Q: An arginine on one helix of the target, an Xcc1710-like domain-containing protein from Gammaproteobacteria, lies amid the site where a 90-residue minibinder sits. How far can we trust what follows?

A: Every structure and outcome here is a computed prediction, plausible but never measured.

Q: The target sequence is: MKFTLDTVSSVNVIRAYAPGRINVNDRLLHTSFVISAATLIENWTPRRAEDISLESLEVALALEPEILVIGTGAQLQFLDARLSAAIQGRGIGLEVLDTAAACRTYTVLISENRKVAAALLMI

The starting binder is: QNLSKYRFEIMIRYLRVMARRGGFFDEDNRKAMSADISSLQEYVEANGYSEEFSYLLDELQKSLDDPAKFAELASQLEDEWAEVKAEMQQ

The two are predicted to dock like this:
């Protein structure tokens, strides 16, 4: 029918990923961000996966997601085991992926009405 | 070496989601989808699923400018994976 539905504009969806840019709804984002169905937080502060911490993730954790997806940039990077354990210890499902895969996972989970937040490095 | 089974299943579901959204009108989306399909092609070859999936994945690559055909093929891909999984459990 139509490609631009009003219901799409009420939920944050990732429409496209390419290195250095991600299309969220009708916007093109070039910096790291945190996203959920209702919330978009631009200019997320970590620049590398090793900079990710509970403090930097608090903006995502405050959204109280059931599933947290972390995009580590162009390459998959592993989080500190203590950080991963701390997140999982809060009862949060954790997926750590390269950012392209994180975008795809967010897209699928949003379409299935899961309470997901994604914290995505743009590197 | 290859995608995990979980990431492969996520990718299949992702293709169906993107087919339903009609995101083939943007050239960047078509390029990204072609790369995603190539990743699936590499996975099926590396894991011995070429007989089941290679034809569908080749057809998906050819249908990026035909949203209705792409959507049909994406649905068939998901159905085929469900059948393969069911056979593994028997």
């Amino acid at each position: 029918m139509k490609f631009t539905l009003d219901t799409v504009s009420s939920v944050n969806v990732i429409r496209a990923y390419a290195p250095g840019r991600i299309n969220v709804n009708d916007r093109l984002l070039h910096t790291s961000f945190v996203i959920s169905a209702a919330t978009l937080i631009e200019n997320w502060t970590p620049r590398r996966a090793e900079d990710i911490s509970l403090e930097s993730l608090e903006v995502a954790l405050a959204l109280e997601p059931e599933i947290l997806v972390i995009g580590t940039g162009a390459q998959l990077q592993f989080l500190d085991a203590r950080l991963s354990a701390a997140i999982q210890g809060r009862g949060i499902g954790l997926e750590v992926l390269d950012t392209a895969a994180a975008c795809r996972t967010y897209t699928v989970l949003i379409s299935e009405n899961r309470k997901v937040a994604a914290a995505l490095l743009m590197i | 070496q290859n995608l995990s089974k979980y990431r492969f299943e996520i990718m299949i579901r992702y293709l169906r989601v993107m087919a339903r959204r009609g995101g083939f009108f943007d050239e960047d989306n078509r390029k990204a989808m072609s790369a995603d399909i190539s990743s699936l092609q590499e996975y099926v070859e590396a894991n011995g699923y070429s007989e089941e999936f290679s034809y569908l994945l080749d057809e998906l690559q050819k249908s990026l400018d035909d949203p209705a055909k792409f959507a049909e093929l994406a649905s068939q891909l998901e159905d085929e994976w469900a059948e393969v999984k069911a056979e593994m459990q028997q």

Each step changes the current lead, initially this binder. First come Y6→F and M11→D, in its first helix. Y6 rests against target E95, and M11 against target R104. Is the variant predicted to bind more strongly or more weakly?

A: More strongly, and it becomes the current lead. F6 keeps target E95 and adds T105, while D11 forms a salt bridge with target R104. Pairing that positive charge probably helps, though either change could be responsible.

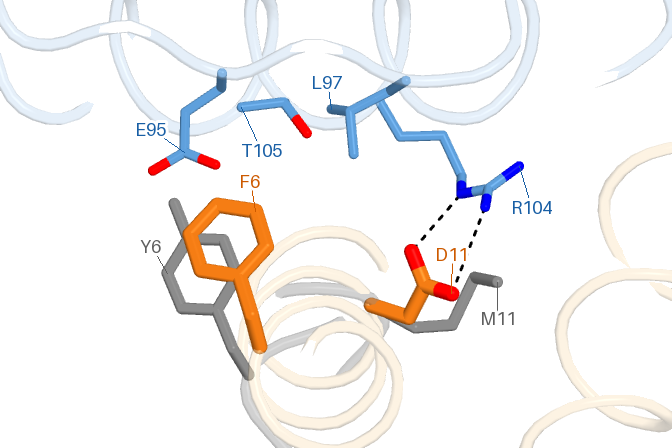
Y6→F and M11→D near target E95, T105 and R104, with old side chains gray, new ones orange and target residues blue. Only one of the repeated predictions is pictured each time, with dashes for its possible hydrogen bonds; some don't hold up in repeat predictions, and the text doesn't count them.

Q: Next are R13→K and, in the second helix, N29→Y. R13 lies against target V108 and pairs with E112; N29 touches target A16. Does the modelled binder become less sticky?

A: No, about equally sticky, so neither change is kept. K13 and Y29 preserve those contacts, and binder R21 picks up target V13. Lysine apparently offers the charge and reach that arginine does.

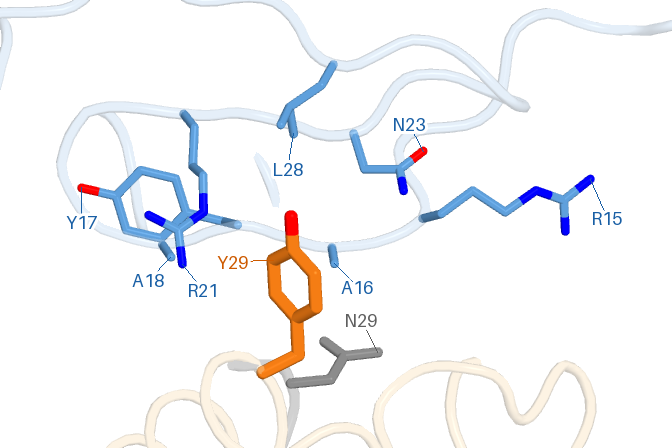
N29→Y near target R15, A16 and Y17.

Q: R13→K now comes with L3→V, at a loop position without steady target contact. Does the variant retain, exceed or fall short of the current lead's predicted binding?

A: It retains it, and the lead stays. V3 also remains off the target, and K13 again meets target V108 and E112.

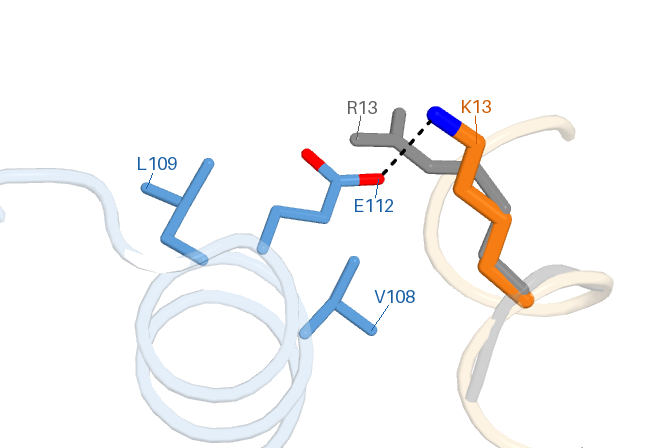
R13→K beside target V108, L109 and E112.

Q: Take R13→Q with M18→F, where M18 only grazes target R15. Any predicted binding benefit?

A: None; the pair is a liability. Q13 still touches target V108, but a neutral amide cannot form the salt bridge to E112. F18 finds no steady partner, and binder R21 loses its hydrogen bond to the backbone of target I14. Either lost polar contact could matter.

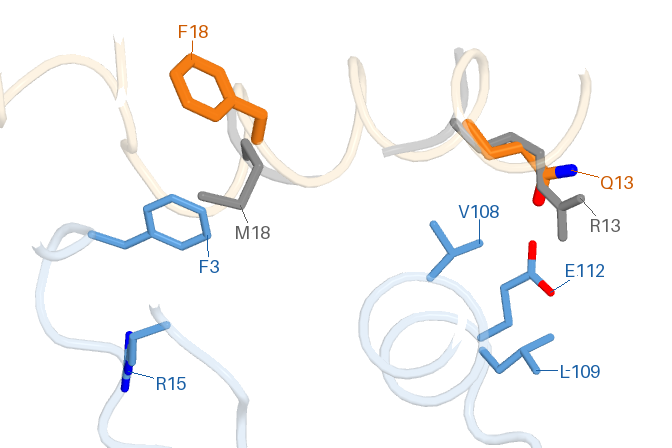
R13→Q and M18→F with target R15, V108 and E112.

Q: Then R21→N and Y49→L. Binder R21 makes that backbone bond, close to the like charge of target R15; Y49, in the third helix, has no steady target contact. Stronger or weaker in the model?

A: Weaker. Neither new residue engages the target, and binder R7 slips off target L97. Asparagine is probably too short to reach the backbone, though Y49→L might also disturb the binder's own fold.

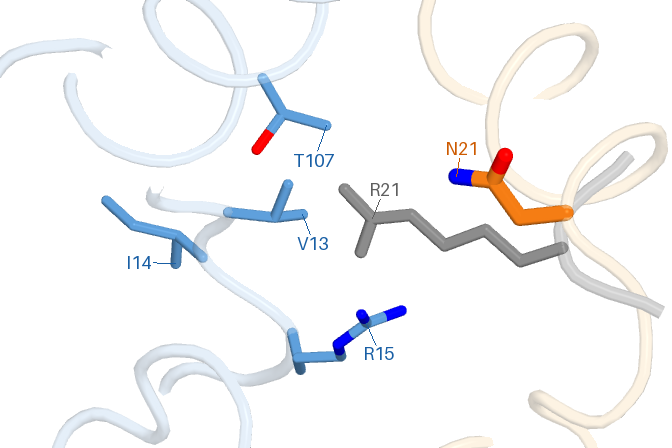
R21→N near target V13, I14 and R15.

Q: Now L3→F and R7→E. L3 is off the target. R7 touches target L97 and A101 and pairs with D98, but sits near R104. Is the binder predicted to lose stickiness?

A: No, it becomes stickier, and both changes enter the current lead. F3 brushes target R104. E7 keeps target L97 but gives up A101 and now faces a like charge in D98. Removing a positive charge near R104 may outweigh those costs.

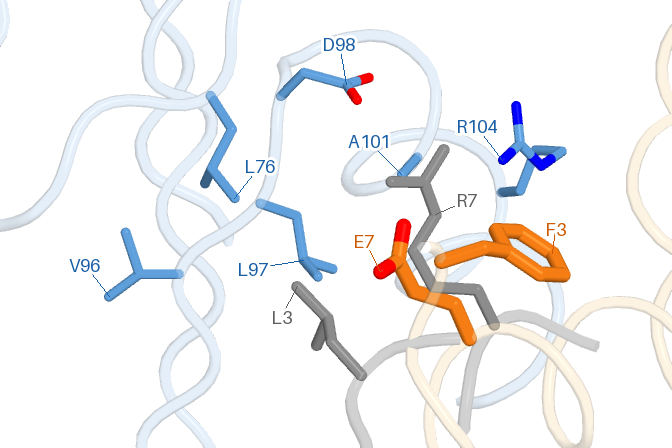
R7→E and L3→F around target L97, D98, A101 and R104.

Q: E7→D and D11→E swap the lengths of two acids, one on target L97, the other paired with R104. Is predicted binding retained, exceeded or reduced?

A: Reduced. E11 keeps the salt bridge, but D7 loses steady contact, and binder F6 leaves target T105. Aspartate seems too short at position 7, and the longer acid at 11 may shift the helix.

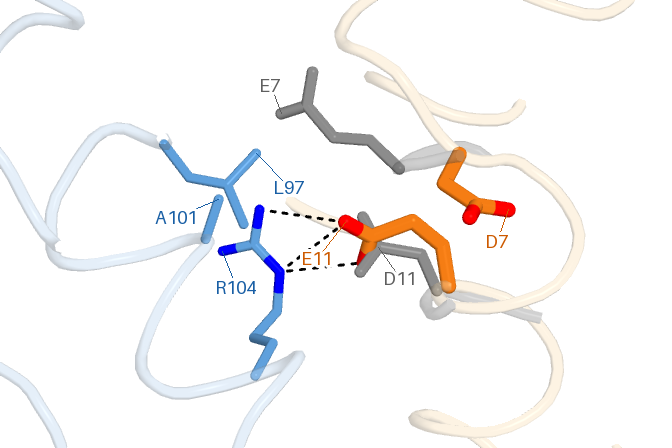
D11→E and E7→D with target L97, A101 and R104.

Q: Consider F6→L and R16→L. F6 covers target E95 and T105, and R16 pairs with target E112. Any expected benefit?

A: No, a cost. L6 scarcely reaches target E95, and L16 makes no steady contact. Lost packing and a lost salt bridge are both plausible causes.

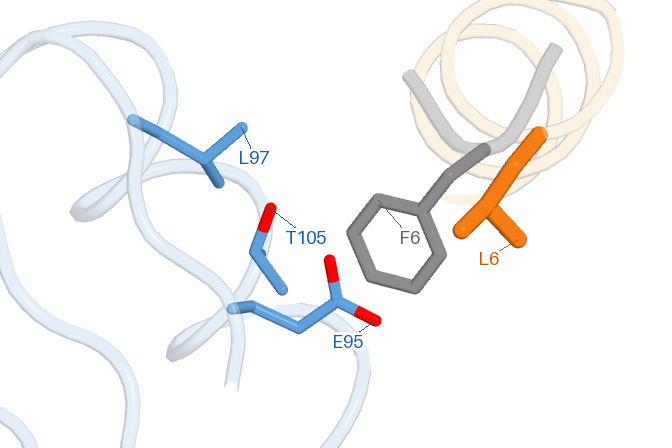
F6→L beside target E95, L97 and T105.

Q: F6→M and D11→E alter the ring on target E95 and T105 and the acid on R104. Stronger or weaker, as computed?

A: Far weaker. M6 holds target E95 but not T105; E11 keeps the salt bridge yet no longer lies snugly against R104. These modest losses do not fully explain so large a drop.

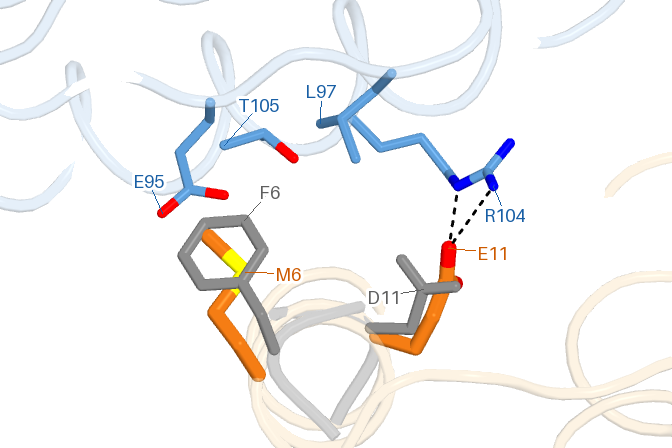
F6→M and D11→E with target E95, T105 and R104.

Q: Next, I10→E and Y14→K. I10 sits on target T105 and V108, and Y14 on target R104, T107 and V108. Does predicted stickiness fall?

A: Yes, sharply, and the binder has no reliable placement. Both changes put charge where uncharged side chains cover the target helix, and burying charge is likely costly.

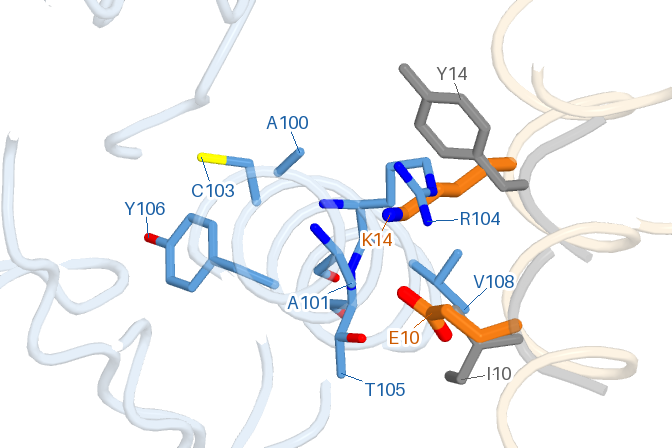
I10→E and Y14→K, overlaid on the earlier design's pose, near target R104, T105 and V108.

Q: Then V17→I and D36→K. V17 touches target S111, and D36, in the second helix, pairs with target R104. Does modelled binding match, exceed or fall short of the current lead's?

A: It falls short. I17 adds target V108 and binder F6 adds target L97, but K36 places a positive charge against R104. Turning attraction into repulsion probably outweighs the extra packing.

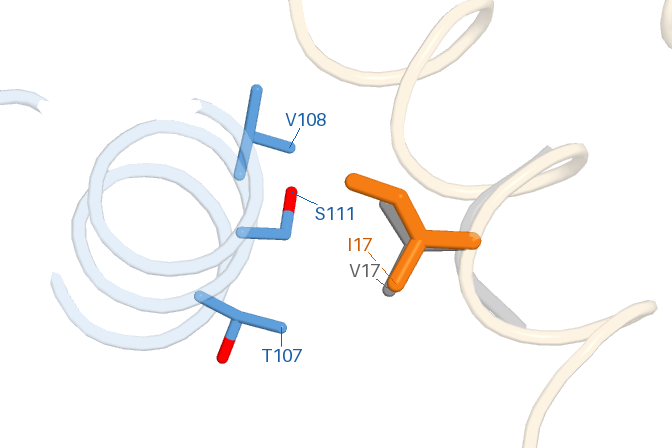
V17→I beside target T107, V108 and S111.

Q: F3→L comes with F6→M. F3 brushes target R104, and F6 covers target E95 and T105. Any predicted benefit?

A: No benefit, no harm, and the lead stays. L3 also brushes target R104, while M6 trades T105 for L97. Methionine can evidently serve here, which casts suspicion on D11→E, alone or in combination, in the earlier large drop.

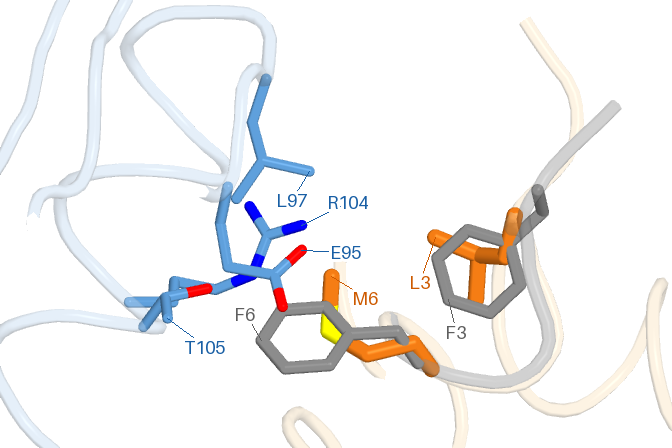
F6→M and F3→L with target E95, L97, R104 and T105.

Q: Now I10→K and R13→Y. Both original residues touch target V108; I10 also meets T105, and R13 pairs with E112. Stronger or weaker by prediction?

A: Much weaker, with no dependable pose. Both charges tried at position 10 accompany this result, suggesting that it needs a nonpolar side chain. Neither comes alone, however, and tyrosine at 13 also removes a positive charge.

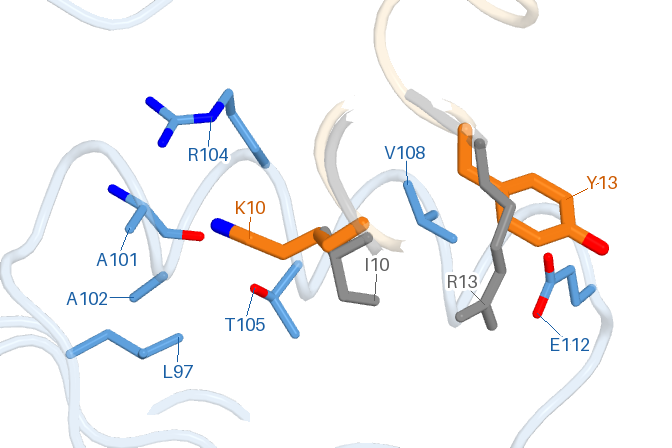
I10→K and R13→Y, superposed on the earlier design's pose, near target T105, V108 and E112.

Q: R13→Q is joined by Y14→F, at the ring spanning target R104, T107 and V108. Is the modelled binder less sticky?

A: Yes, less sticky. Q13 again loses target E112, and F14 loses V108. Binder D28 gains target A18, and N29 meets target A16 and the R15 backbone, apparently without compensating. The tyrosine hydroxyl's own value remains unclear.

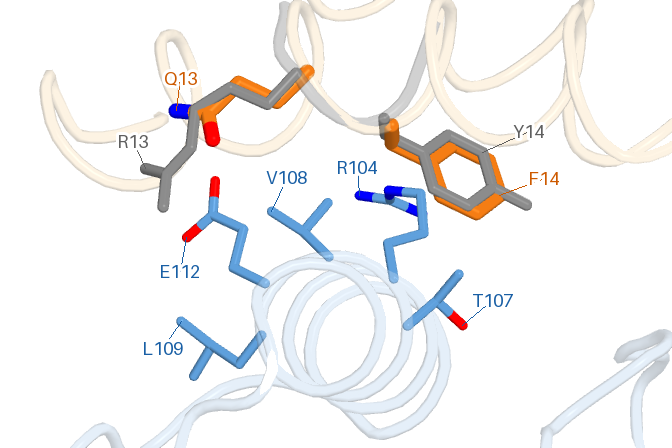
Y14→F and R13→Q with target R104, T107, V108 and E112.

Q: Take F6→Y and E7→A, where F6 touches target E95 and T105, and E7 touches L97. Is the current lead's predicted binding retained, exceeded or missed?

A: Missed; the variant falls short. Y6 keeps only target E95, and A7 has no steady contact. Like aspartate, alanine seems unable to reach L97.

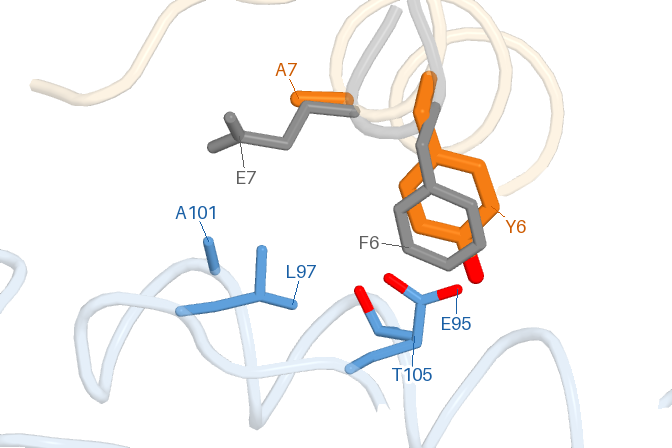
F6→Y and E7→A near target E95, L97 and T105.

Q: Then E7→M and R21→Q. E7 lies on target L97 near D98, and binder R21 bonds to the backbone of target I14. Any computed benefit?

A: Neither benefit nor harm, so the lead is unchanged. M7 covers target L97 and A101 without the charge conflict, while Q21 loses the hydrogen bond and only skims target V13 and R15. A gain and a loss may cancel.

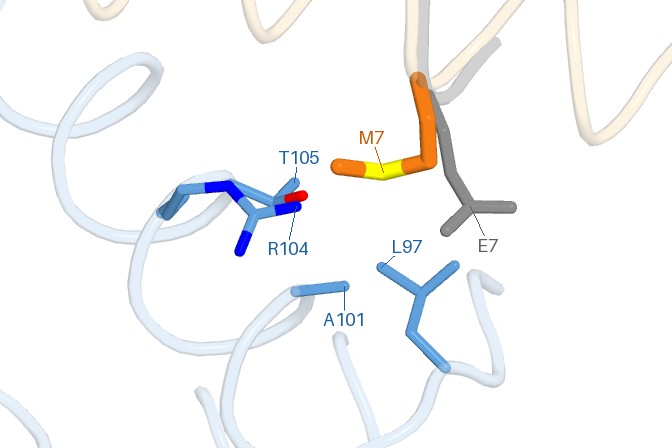
E7→M among target L97, A101, R104 and T105.

Q: F6→Y and Y14→L change the ring on target E95 and T105 and the ring on R104, T107 and V108. Stronger or weaker in the prediction?

A: Weaker. Both new residues keep the same partners, so the contacts offer no explanation. Leucine may cover the site less well than a flat ring, or the hydroxyl at 6 may be unwelcome.

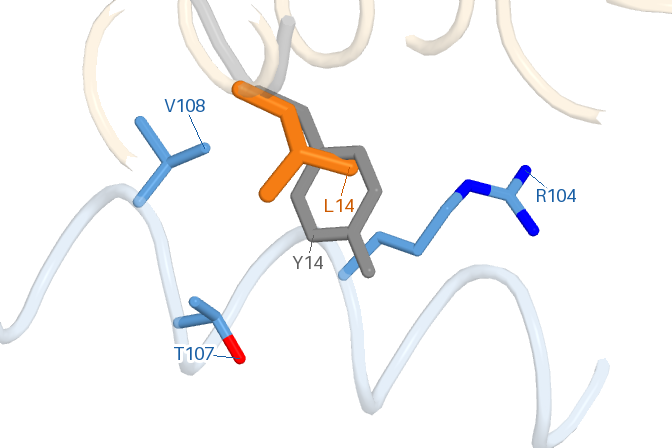
Y14→L against target R104, T107 and V108.

Q: Now E7→K, at the acid on target L97, with R21→Q, at the bond to target I14. Does expected stickiness drop?

A: Yes, greatly. K7 pairs with target D98 and touches A101, but leaves L97 and approaches R104; binder F6 picks up L97. Q21 behaves as before, so comparison with the methionine variant points to lysine. Repulsion from R104 probably costs more than the salt bridge returns.

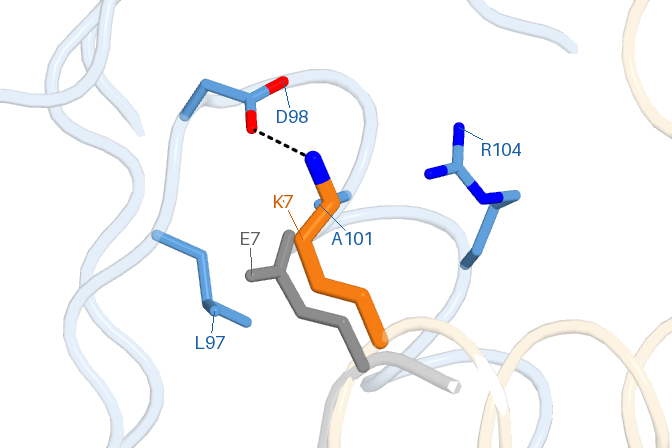
E7→K among target L97, D98, A101 and R104.

Q: Consider F3→L with E7→M. F3 grazes target R104, and E7 touches target L97 near D98. Does predicted binding match, exceed or fall short of the current lead's?

A: It exceeds it, and both changes are kept. L3 has no steady target contact, while M7 covers target L97 and A101. A long, neutral side chain likely suits this nonpolar patch between opposite charges, and this time binder R21 is still present.

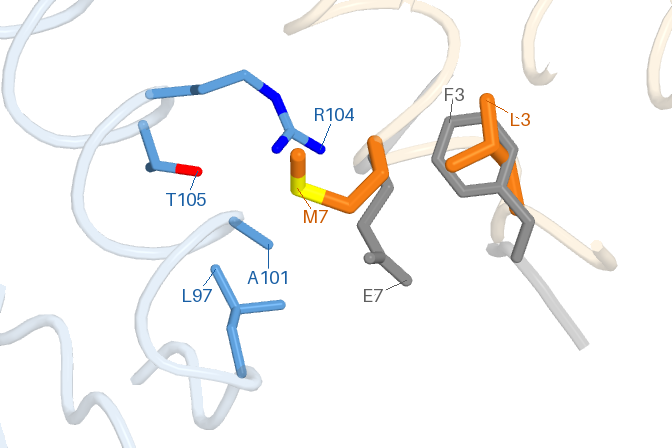
E7→M and F3→L with target L97, A101 and R104.

Q: Which design is best overall?

A: That last one, predicted to bind far better than the start, with a confidently modelled interface. Its net changes are Y6→F, R7→M and M11→D, giving: QNLSKFMFEIDIRYLRVMARRGGFFDEDNRKAMSADISSLQEYVEANGYSEEFSYLLDELQKSLDDPAKFAELASQLEDEWAEVKAEMQQ

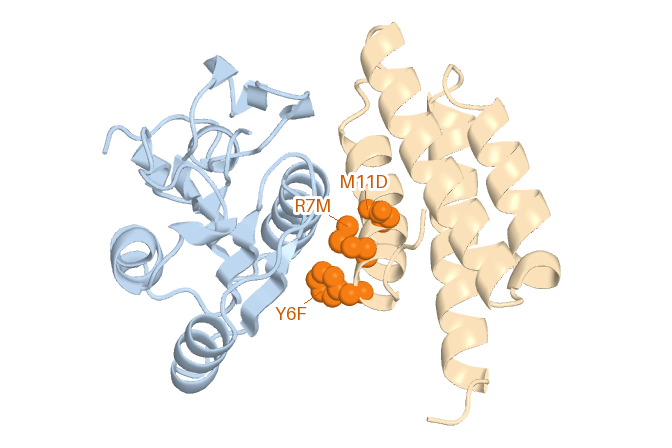
The final complex, with the target pale blue, the binder pale orange and side chains differing from the start as orange spheres.

Q: What does this target want from a binder?

A: The predictions favor a helix with an uncharged contact stripe: F6 on target E95 and T105, M7 on L97 and A101, I10 on T105 and V108, Y14 on R104, T107 and V108, and V17 on V108 and S111. Around it, they favor acids at binder positions 11 and 36 for target R104, preferably aspartate at 11. Positive residues at 13 and 16 suit target E112, with lysine acceptable at 13, and binder R21 reaches the backbone of target I14.

They disfavor charge at binder positions 10 and 14, positive side chains near target R104, short ones at 7, and loss of the salt bridges to target E112. Because changes come in pairs, most of these individual preferences remain inferences.